The target is a bacterial DUF3224 domain-containing protein.

Target sequence: MKAPAAAAMTAIAASAPAIAGTEIAGTFDIALRLVPEVRAAGDTRARMTFTKTFQGPLAGTSDGEMLTAGKPEQGAAGYVAVERFDGTLAGRRGSFVLQHSGTMLHGRDSLLVLVSPGSGTGELAGIAGTMRIDTRGGGHRYTFDYDLPPMTR

Starting minibinder sequence: MSEADKELQRAVDQLQLAVSGIRASKHESGAAPSPELKKYLKRVVELAAKNPKARDVKLPSFPELDGMTNEEAFKAADEAIAKVRARLAK

This is the structural model for those sequences.
Amino acid sequence: MKAPAAAAMTAIAASAPAIAGTEIAGTFDIALRLVPEVRAAGDTRARMTFTKTFQGPLAGTSDGEMLTAGKPEQGAAGYVAVERFDGTLAGRRGSFVLQHSGTMLHGRDSLLVLVSPGSGTGELAGIAGTMRIDTRGGGHRYTFDYDLPPMTR
Amino acid sequence: MSEADKELQRAVDQLQLAVSGIRASKHESGAAPSPELKKYLKRVVELAAKNPKARDVKLPSFPELDGMTNEEAFKAADEAIAKVRARLAK
């Protein structure tokens, strides 16, 4: 048995393969609400809820929760979120969860948005994928790269 | 610190949390300002007008706030937070 194969696979796993399923794009509108909380001095955490309405091949709504921390006015902050989408994806009816991890560091932003494993329902059961979000230019544009397992029967 | 000062300070702190949370989420852009941001900013404006330490601070009127873009509203919120905090610190 080759011990190096496991180490080589670990070293290569630092980035996702370039092979992707279907890529789609669209827009969404979002409404955010602060959950009021009293915070100790210096505690930058905020809790928010939100809803989205998606336009394009991903059509429907989502609702979600978000925790933020940091001082974005000083260029450093981060957030995590989950949201449940309900609607259609390229004509397929169902739901799934997107999970977010985002950072801002002095102009070097990163964002990971992916389908939470096992969260798909209905015609979207087994969905996996990643989403990119671009807020430049005053709107909310997304690109969604997803895979669906073959429909059985 | 008076009860009026504490109430205004709490409103400013809540506005700061809203501004920071929306910015950290990267959702501050758009054609119309967030209703949540406007709610907290209007509360600060309202309480500042009643507070002897802050009532002479120049802050936007409600009609001005209603007409702002998101970018303008965030700038107004940053300025309001800074101005009111400076007055309450005296």

Nothing here is measured; all structures and outcomes are computed predictions.

Carrying p.Lys26Arg, the binder is predicted to attach about as firmly as the starting design, which is the initial template. The loop residue Lys26 forms a salt bridge with target Asp109. Arginine instead hydrogen-bonds to the backbone of target Thr103 and Ser110, while its own backbone bonds to target Thr135. The exchange of polar interactions seems roughly even, and the template keeps lysine.

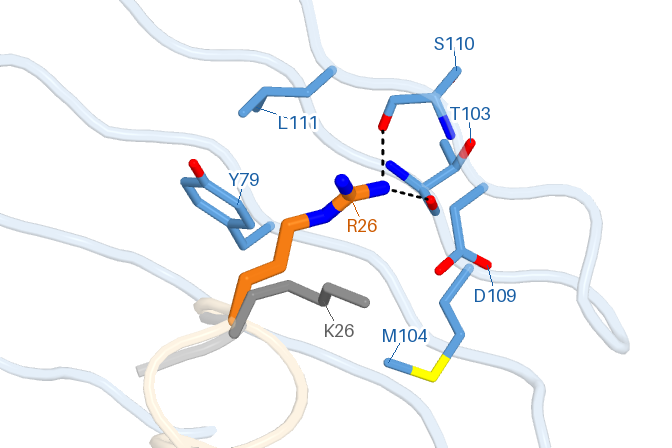
The p.Lys26Arg swap, with the old side chain gray, the new one orange, and target residues including Thr103, Asp109 and Ser110 blue. Each close-up shows one of several predicted models, with close polar atoms joined by dashes; only those that persist from model to model count as bonds in the text.

With p.Ser20Phe, p.Gly21Lys and p.Ser25Trp, the modelled complex appears far less stable than the template. In the template, Ser20 of helix 1 touches target Pro72, Gly21 grazes target Ala46, Met48 and Thr68, and loop residue Ser25 rests against target Met66. The mutant cannot be placed reliably, so its contacts are unknown. Large side chains may crowd a closely fitting surface, but no single swap can be blamed.

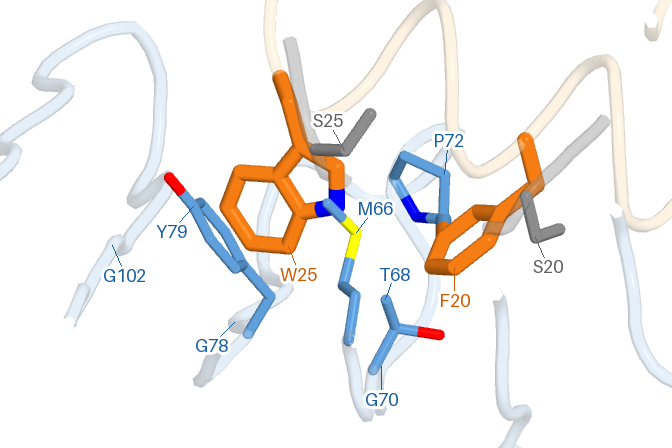
The p.Ser25Trp and p.Ser20Phe swaps, with target Met66, Thr68, Pro72 and Tyr79.

Consider p.Ala18Val. It helps predicted binding. Ala18, in helix 1, only brushes target Leu34, whereas valine's branched hydrocarbon side chain settles against it. Better hydrophobic contact is the likely benefit. Elsewhere, binder Ser25 gains contact with target Tyr79, and binder Ile22 loosens from target Leu32. This mutant becomes the template.

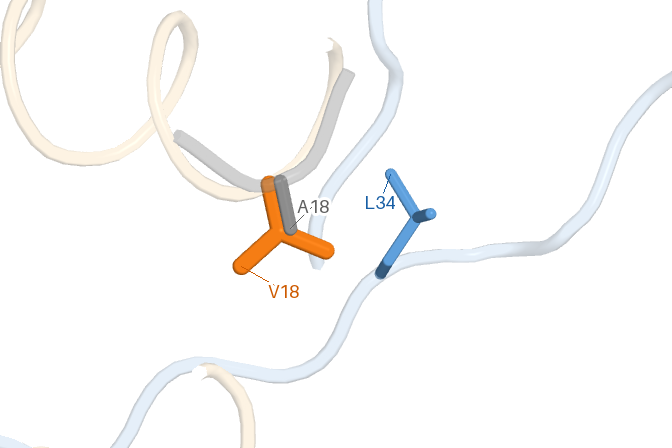
The p.Ala18Val swap beside target Leu34.

When p.Lys39Tyr is modelled, the complex is strongly destabilized. Lys39 lies in helix 2 near target Arg33, so removing its positive charge might be expected to relieve repulsion. Yet the mutant has no dependable bound arrangement. The contacts do not explain the loss, and lysine stays.

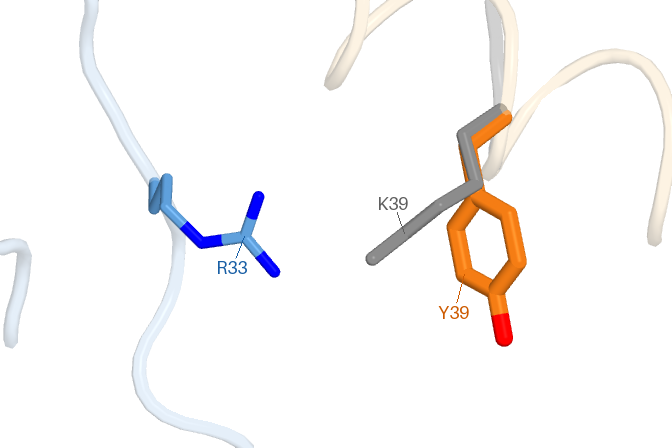
The p.Lys39Tyr mutant laid onto the template's pose, near target Arg33.

The next mutant combines p.Gly21Phe, p.Ser25Pro and p.Gly67Lys; computed binding drops steeply. Where Gly21 scarcely reaches target Met48 and Thr68, phenylalanine presses against them and against target Met66 and Pro72. Binder residue 25 leaves target Met66 and Tyr79 for Gly138, while position 67, in helix 3, has no lasting target contact in either form. The binder shifts, gaining contacts with target Glu73 and Leu32 but losing those of its Arg23 and Ala24, along with the Lys26 salt bridge. The new ring may displace the helix, though the swaps are not separated here. None is kept.

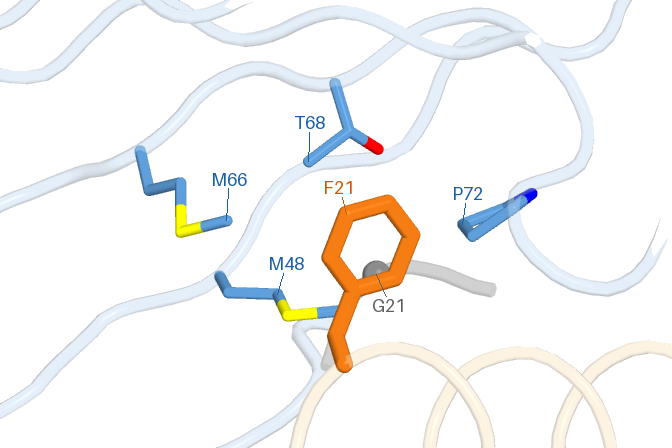
The p.Gly21Phe swap among target Met48, Met66, Thr68 and Pro72.

The p.Arg23Gln mutant is predicted to bind the target worse. Arginine and glutamine both lie against target Pro72 from this helix 1 position, and binder Ile22 even regains contact with target Leu32. The lost positive charge or shorter reach could matter, but the contacts offer no clear explanation. Arg23 remains.

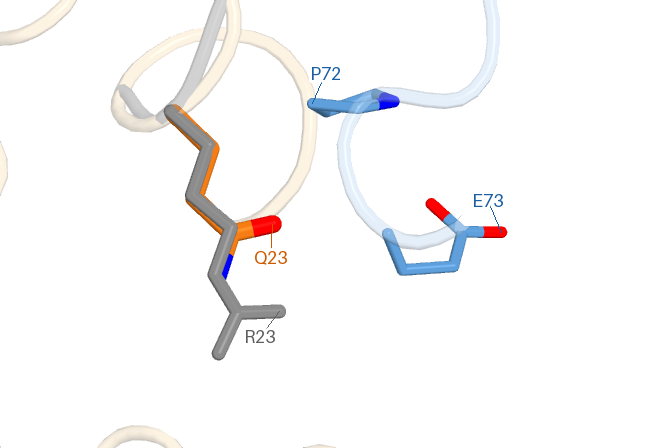
The p.Arg23Gln swap beside target Pro72 and Glu73.

Carrying p.Leu17Glu, p.Ser20Val and p.Glu36Gln, the binder is expected to attach much less firmly. In helix 1, Glu17 keeps leucine's contact with target Leu34 but loses target Ala46, and Val20 touches target Pro72 as serine does. In helix 2, Gln36 preserves glutamate's contact with target Arg33 and its hydrogen bond to the target's Leu34 backbone. With contacts so similar, the altered charges at 17 and 36 are plausible causes, though neither is isolated. The template is unchanged.

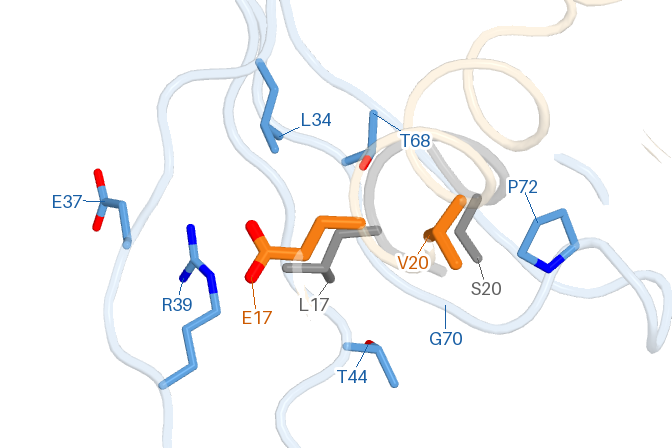
The p.Leu17Glu and p.Ser20Val swaps, with target Leu34, Glu37, Arg39 and Pro72.

With p.Leu17Gln, the modelled complex appears more stable than the template. Glutamine retains leucine's contacts with target Leu34 and Ala46 and adds a hydrogen bond to the backbone of target Glu37. The site seems to suit a side chain that lays its methylene groups on nonpolar surface and ends in a neutral amide. Unlike a glutamate carboxylate, that amide can donate a hydrogen bond. Gln17 joins Val18 in the template.

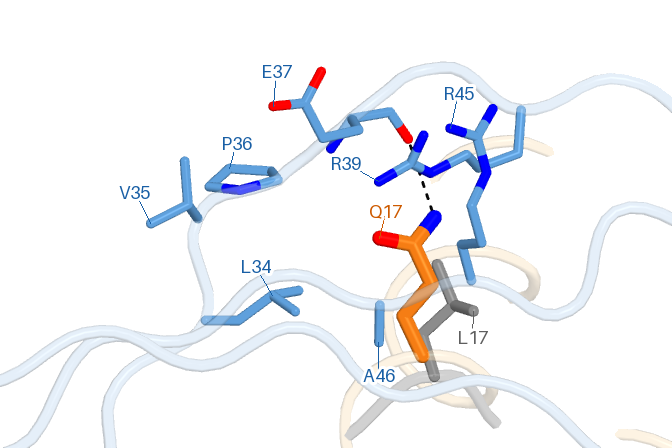
The p.Leu17Gln swap, with target Leu34, Glu37 and Ala46.

Consider p.Gln17Lys, p.Ala24Trp and p.Tyr40Trp together. They badly hurt predicted binding. The swaps replace the amide bonded to target Glu37, a small helix 1 side chain against target Thr68, and a helix 2 ring against target Leu34. No trustworthy placement emerges for the mutant. Crowding by either tryptophan or loss of the amide could contribute, and all three swaps are dropped.

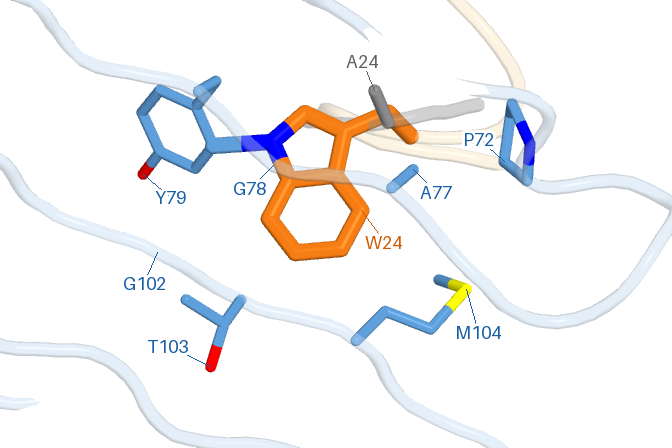
The p.Ala24Trp swap, with target Ala77, Gly78, Tyr79 and Met104.

When p.Gln17Pro is modelled, the complex is greatly destabilized. Proline still touches target Leu34, but it gives up target Ala46 and the hydrogen bond to the target's Glu37 backbone. It also lacks the backbone NH that sustains a helix, so distortion of helix 1 may add to the cost. The template keeps Gln17.

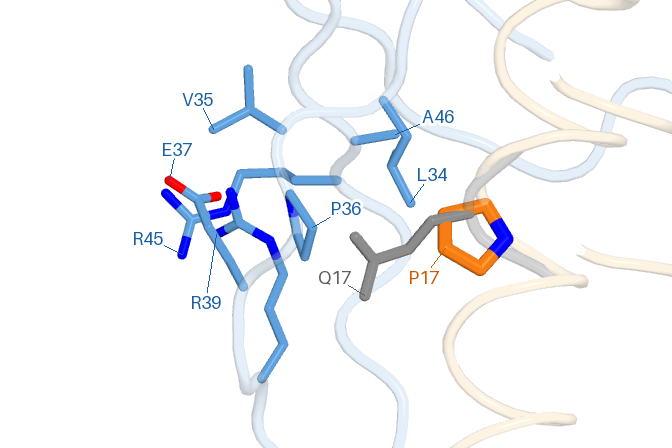
The p.Gln17Pro swap, with target Leu34, Glu37 and Ala46.

Next comes p.Ile22Leu; computed binding holds about steady. Ile22, in helix 1, makes only glancing contact with target Leu32 and Met48. Leucine, the same size but branched farther from the backbone, fits more closely against target Leu32. That closer fit brings no evident advantage, and the template keeps isoleucine.

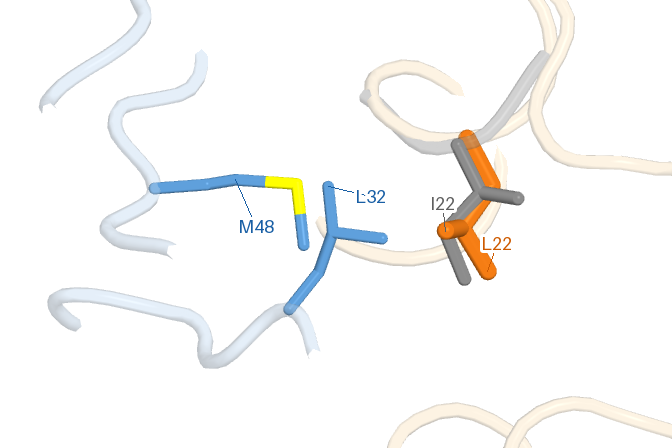
The p.Ile22Leu swap beside target Leu32 and Met48.

The mutant combining p.Ile22Leu, p.Ser25Ala and p.His27Pro is predicted to bind the target better. Leu22 now leans on target Met48, and Ala25 keeps serine's contacts with target Met66 and Tyr79. In the same loop, His27 touches target Ile30 and Leu32 and hydrogen-bonds to target His140, whereas Pro27 sits against target Tyr79 and Leu111.

The unchanged binder residue Glu28 also engages target Ile30 and Tyr79 and forms a salt bridge with target Lys52. In exchange, binder Gln14, Ser20 and Lys26 lose their respective contacts with target Leu34, Pro72 and Thr135. Proline's restricted backbone may favor a loop shape that presents Glu28 to the target. Still, only the leucine swap has been modelled alone, with little effect, so the gain belongs to the set. All three enter the template.

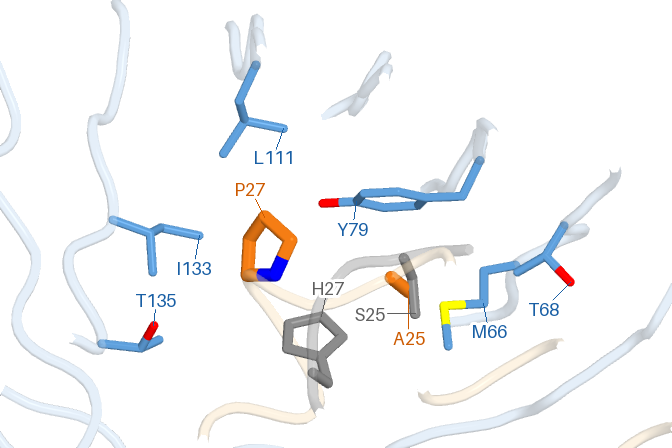
The p.His27Pro and p.Ser25Ala swaps, with the old binder laid onto the new pose near target Met66, Tyr79 and Leu111.

Carrying p.Ala24Leu, the binder is predicted to attach far less firmly. Alanine touches target Thr68, and leucine extends beyond it to target Ala77, Gly78, Tyr79 and Met104. The binder shifts, picking up contacts with target Leu34, Ala46 and Pro72, while its Leu22, Ala25 and Lys26 part from target Met48, Tyr79 and Met104, respectively. The larger side chain apparently gains local contact at the expense of its neighbors' fit. Ala24 stays.

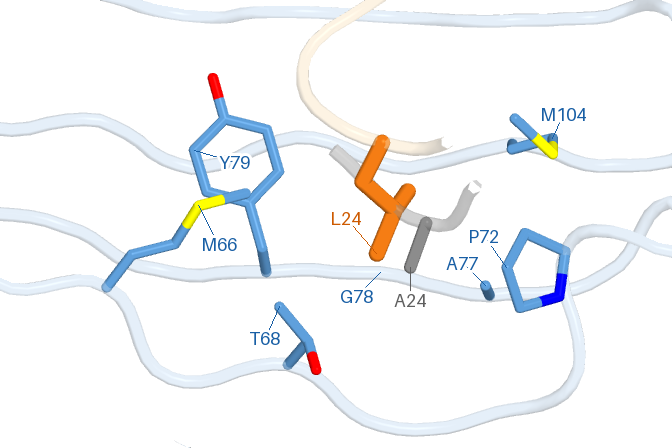
The p.Ala24Leu swap among target Thr68, Ala77, Gly78, Tyr79 and Met104.

With p.Gly21Phe alone, the modelled complex appears much less stable than the template. Glycine skims target Ala46, Met48 and Thr68, and the mutant yields no reliable binding geometry. As in the earlier combinations that enlarge this residue, the likely problem is space: helix 1 seems to pass too close to the target's strands for a bulky side chain. Glycine is retained.

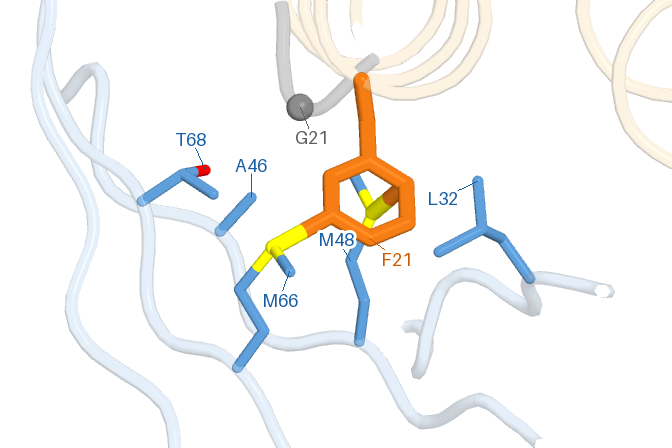
The p.Gly21Phe swap, with target Ala46, Met48 and Thr68.

Consider p.Glu36Gly. It severely hurts predicted binding. Glu36 lies along target Arg33 and hydrogen-bonds to the backbone of target Leu34, whereas glycine makes no persistent contact. The swap probably removes an anchor for helix 2, and glycine's flexibility may weaken the helix too. It is not carried forward.

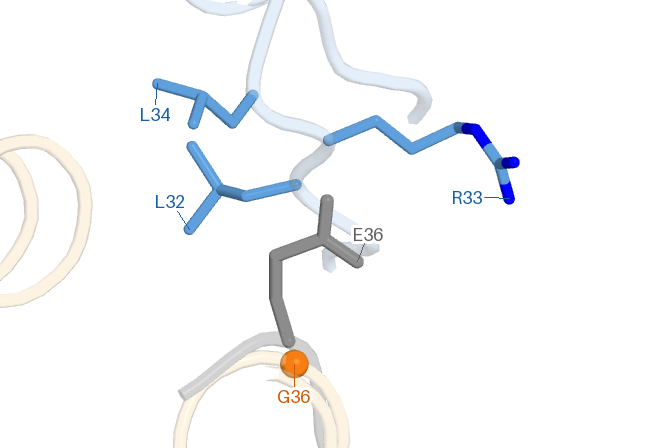
The p.Glu36Gly swap beside target Leu32, Arg33 and Leu34.

When p.Ala25Met is modelled, the complex is sharply destabilized. Methionine touches target Met66 and Tyr79, as alanine does. However, binder Leu22 loses target Met48, and binder Pro27 loses target Tyr79 and Leu111. New contacts from binder Gln14 and Gln17 to target Leu34 and Ala46 evidently do not compensate. The long side chain probably disturbs a loop fit that allows serine or alanine, and the template keeps Ala25.

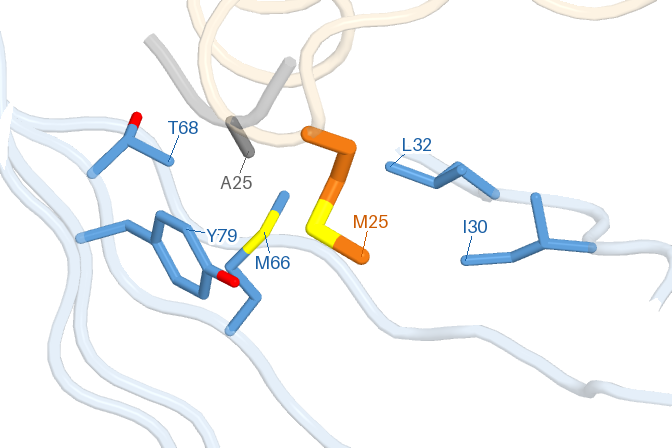
The p.Ala25Met swap, with target Met66, Thr68 and Tyr79.

Next comes p.Glu36Gln on its own; computed binding falls steeply. Glutamine preserves the contact with target Arg33 and the hydrogen bond to the target's Leu34 backbone. Even so, binder Ala25 loses target Tyr79, and binder Pro27 loses target Tyr79 and Leu111. Since glycine and glutamine both fare poorly here, a negative charge near target Arg33 may matter, although the local contacts do not explain the changes in the loop. Glu36 remains.

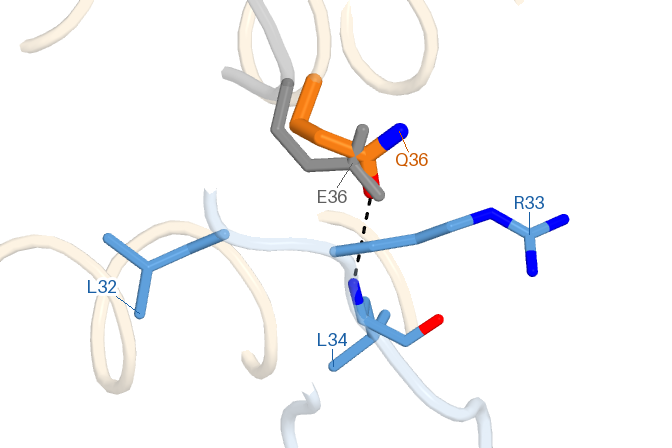
The p.Glu36Gln swap beside target Leu32, Arg33 and Leu34.

The best design overall carries p.Leu17Gln, p.Ala18Val, p.Ile22Leu, p.Ser25Ala and p.His27Pro. It is predicted to bind far better than the starting design, and its interface is modelled with confidence.

Final sequence: MSEADKELQRAVDQLQQVVSGLRAAKPESGAAPSPELKKYLKRVVELAAKNPKARDVKLPSFPELDGMTNEEAFKAADEAIAKVRARLAK

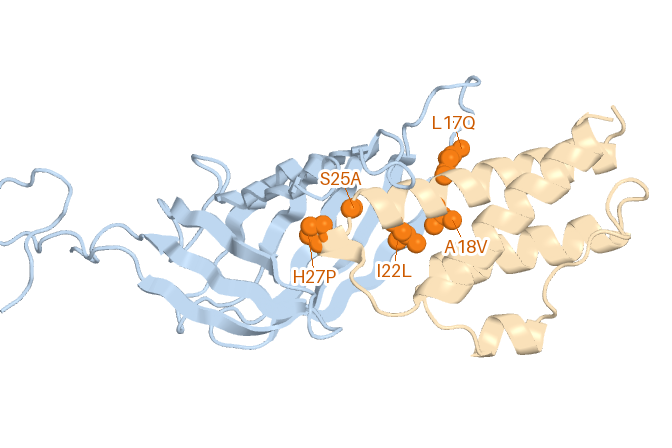
The whole final complex, with the target pale blue, the binder pale orange, and side chains that differ from the start as orange spheres.

The predictions favor a binder that meets the target's Arg33 to Glu37 segment with both nonpolar contact and hydrogen bonds to its backbone. In helix 1, this means a neutral amide at 17 that reaches target Glu37 and a compact hydrophobic valine at 18, near target Leu34, while Gln14 touches target Pro36. In helix 2, it means a negatively charged glutamate at 36, with Tyr40 resting against target Leu34.

Across the target's Met48, Met66, Thr68 and Tyr79, the predictions favor small binder residues: glycine at 21, alanine at 24, and alanine or serine at 25. Position 22 accepts either isoleucine or leucine. Leu22, Ala25 and Pro27 are favored as a set, in an arrangement where binder Lys26 pairs with target Asp109, and binder Glu28 pairs with target Lys52 and hydrogen-bonds to target His100 and His140, despite the like charge of target Glu83 nearby.

The predictions disfavor bulk at binder positions 21, 24 and 25, proline at 17, and loss of the carboxylate at 36. They also favor keeping binder Arg23 and Lys39, for reasons the contacts leave unclear. On this target, an added contact is expected to help mainly when the binder can make it without being pushed out of place.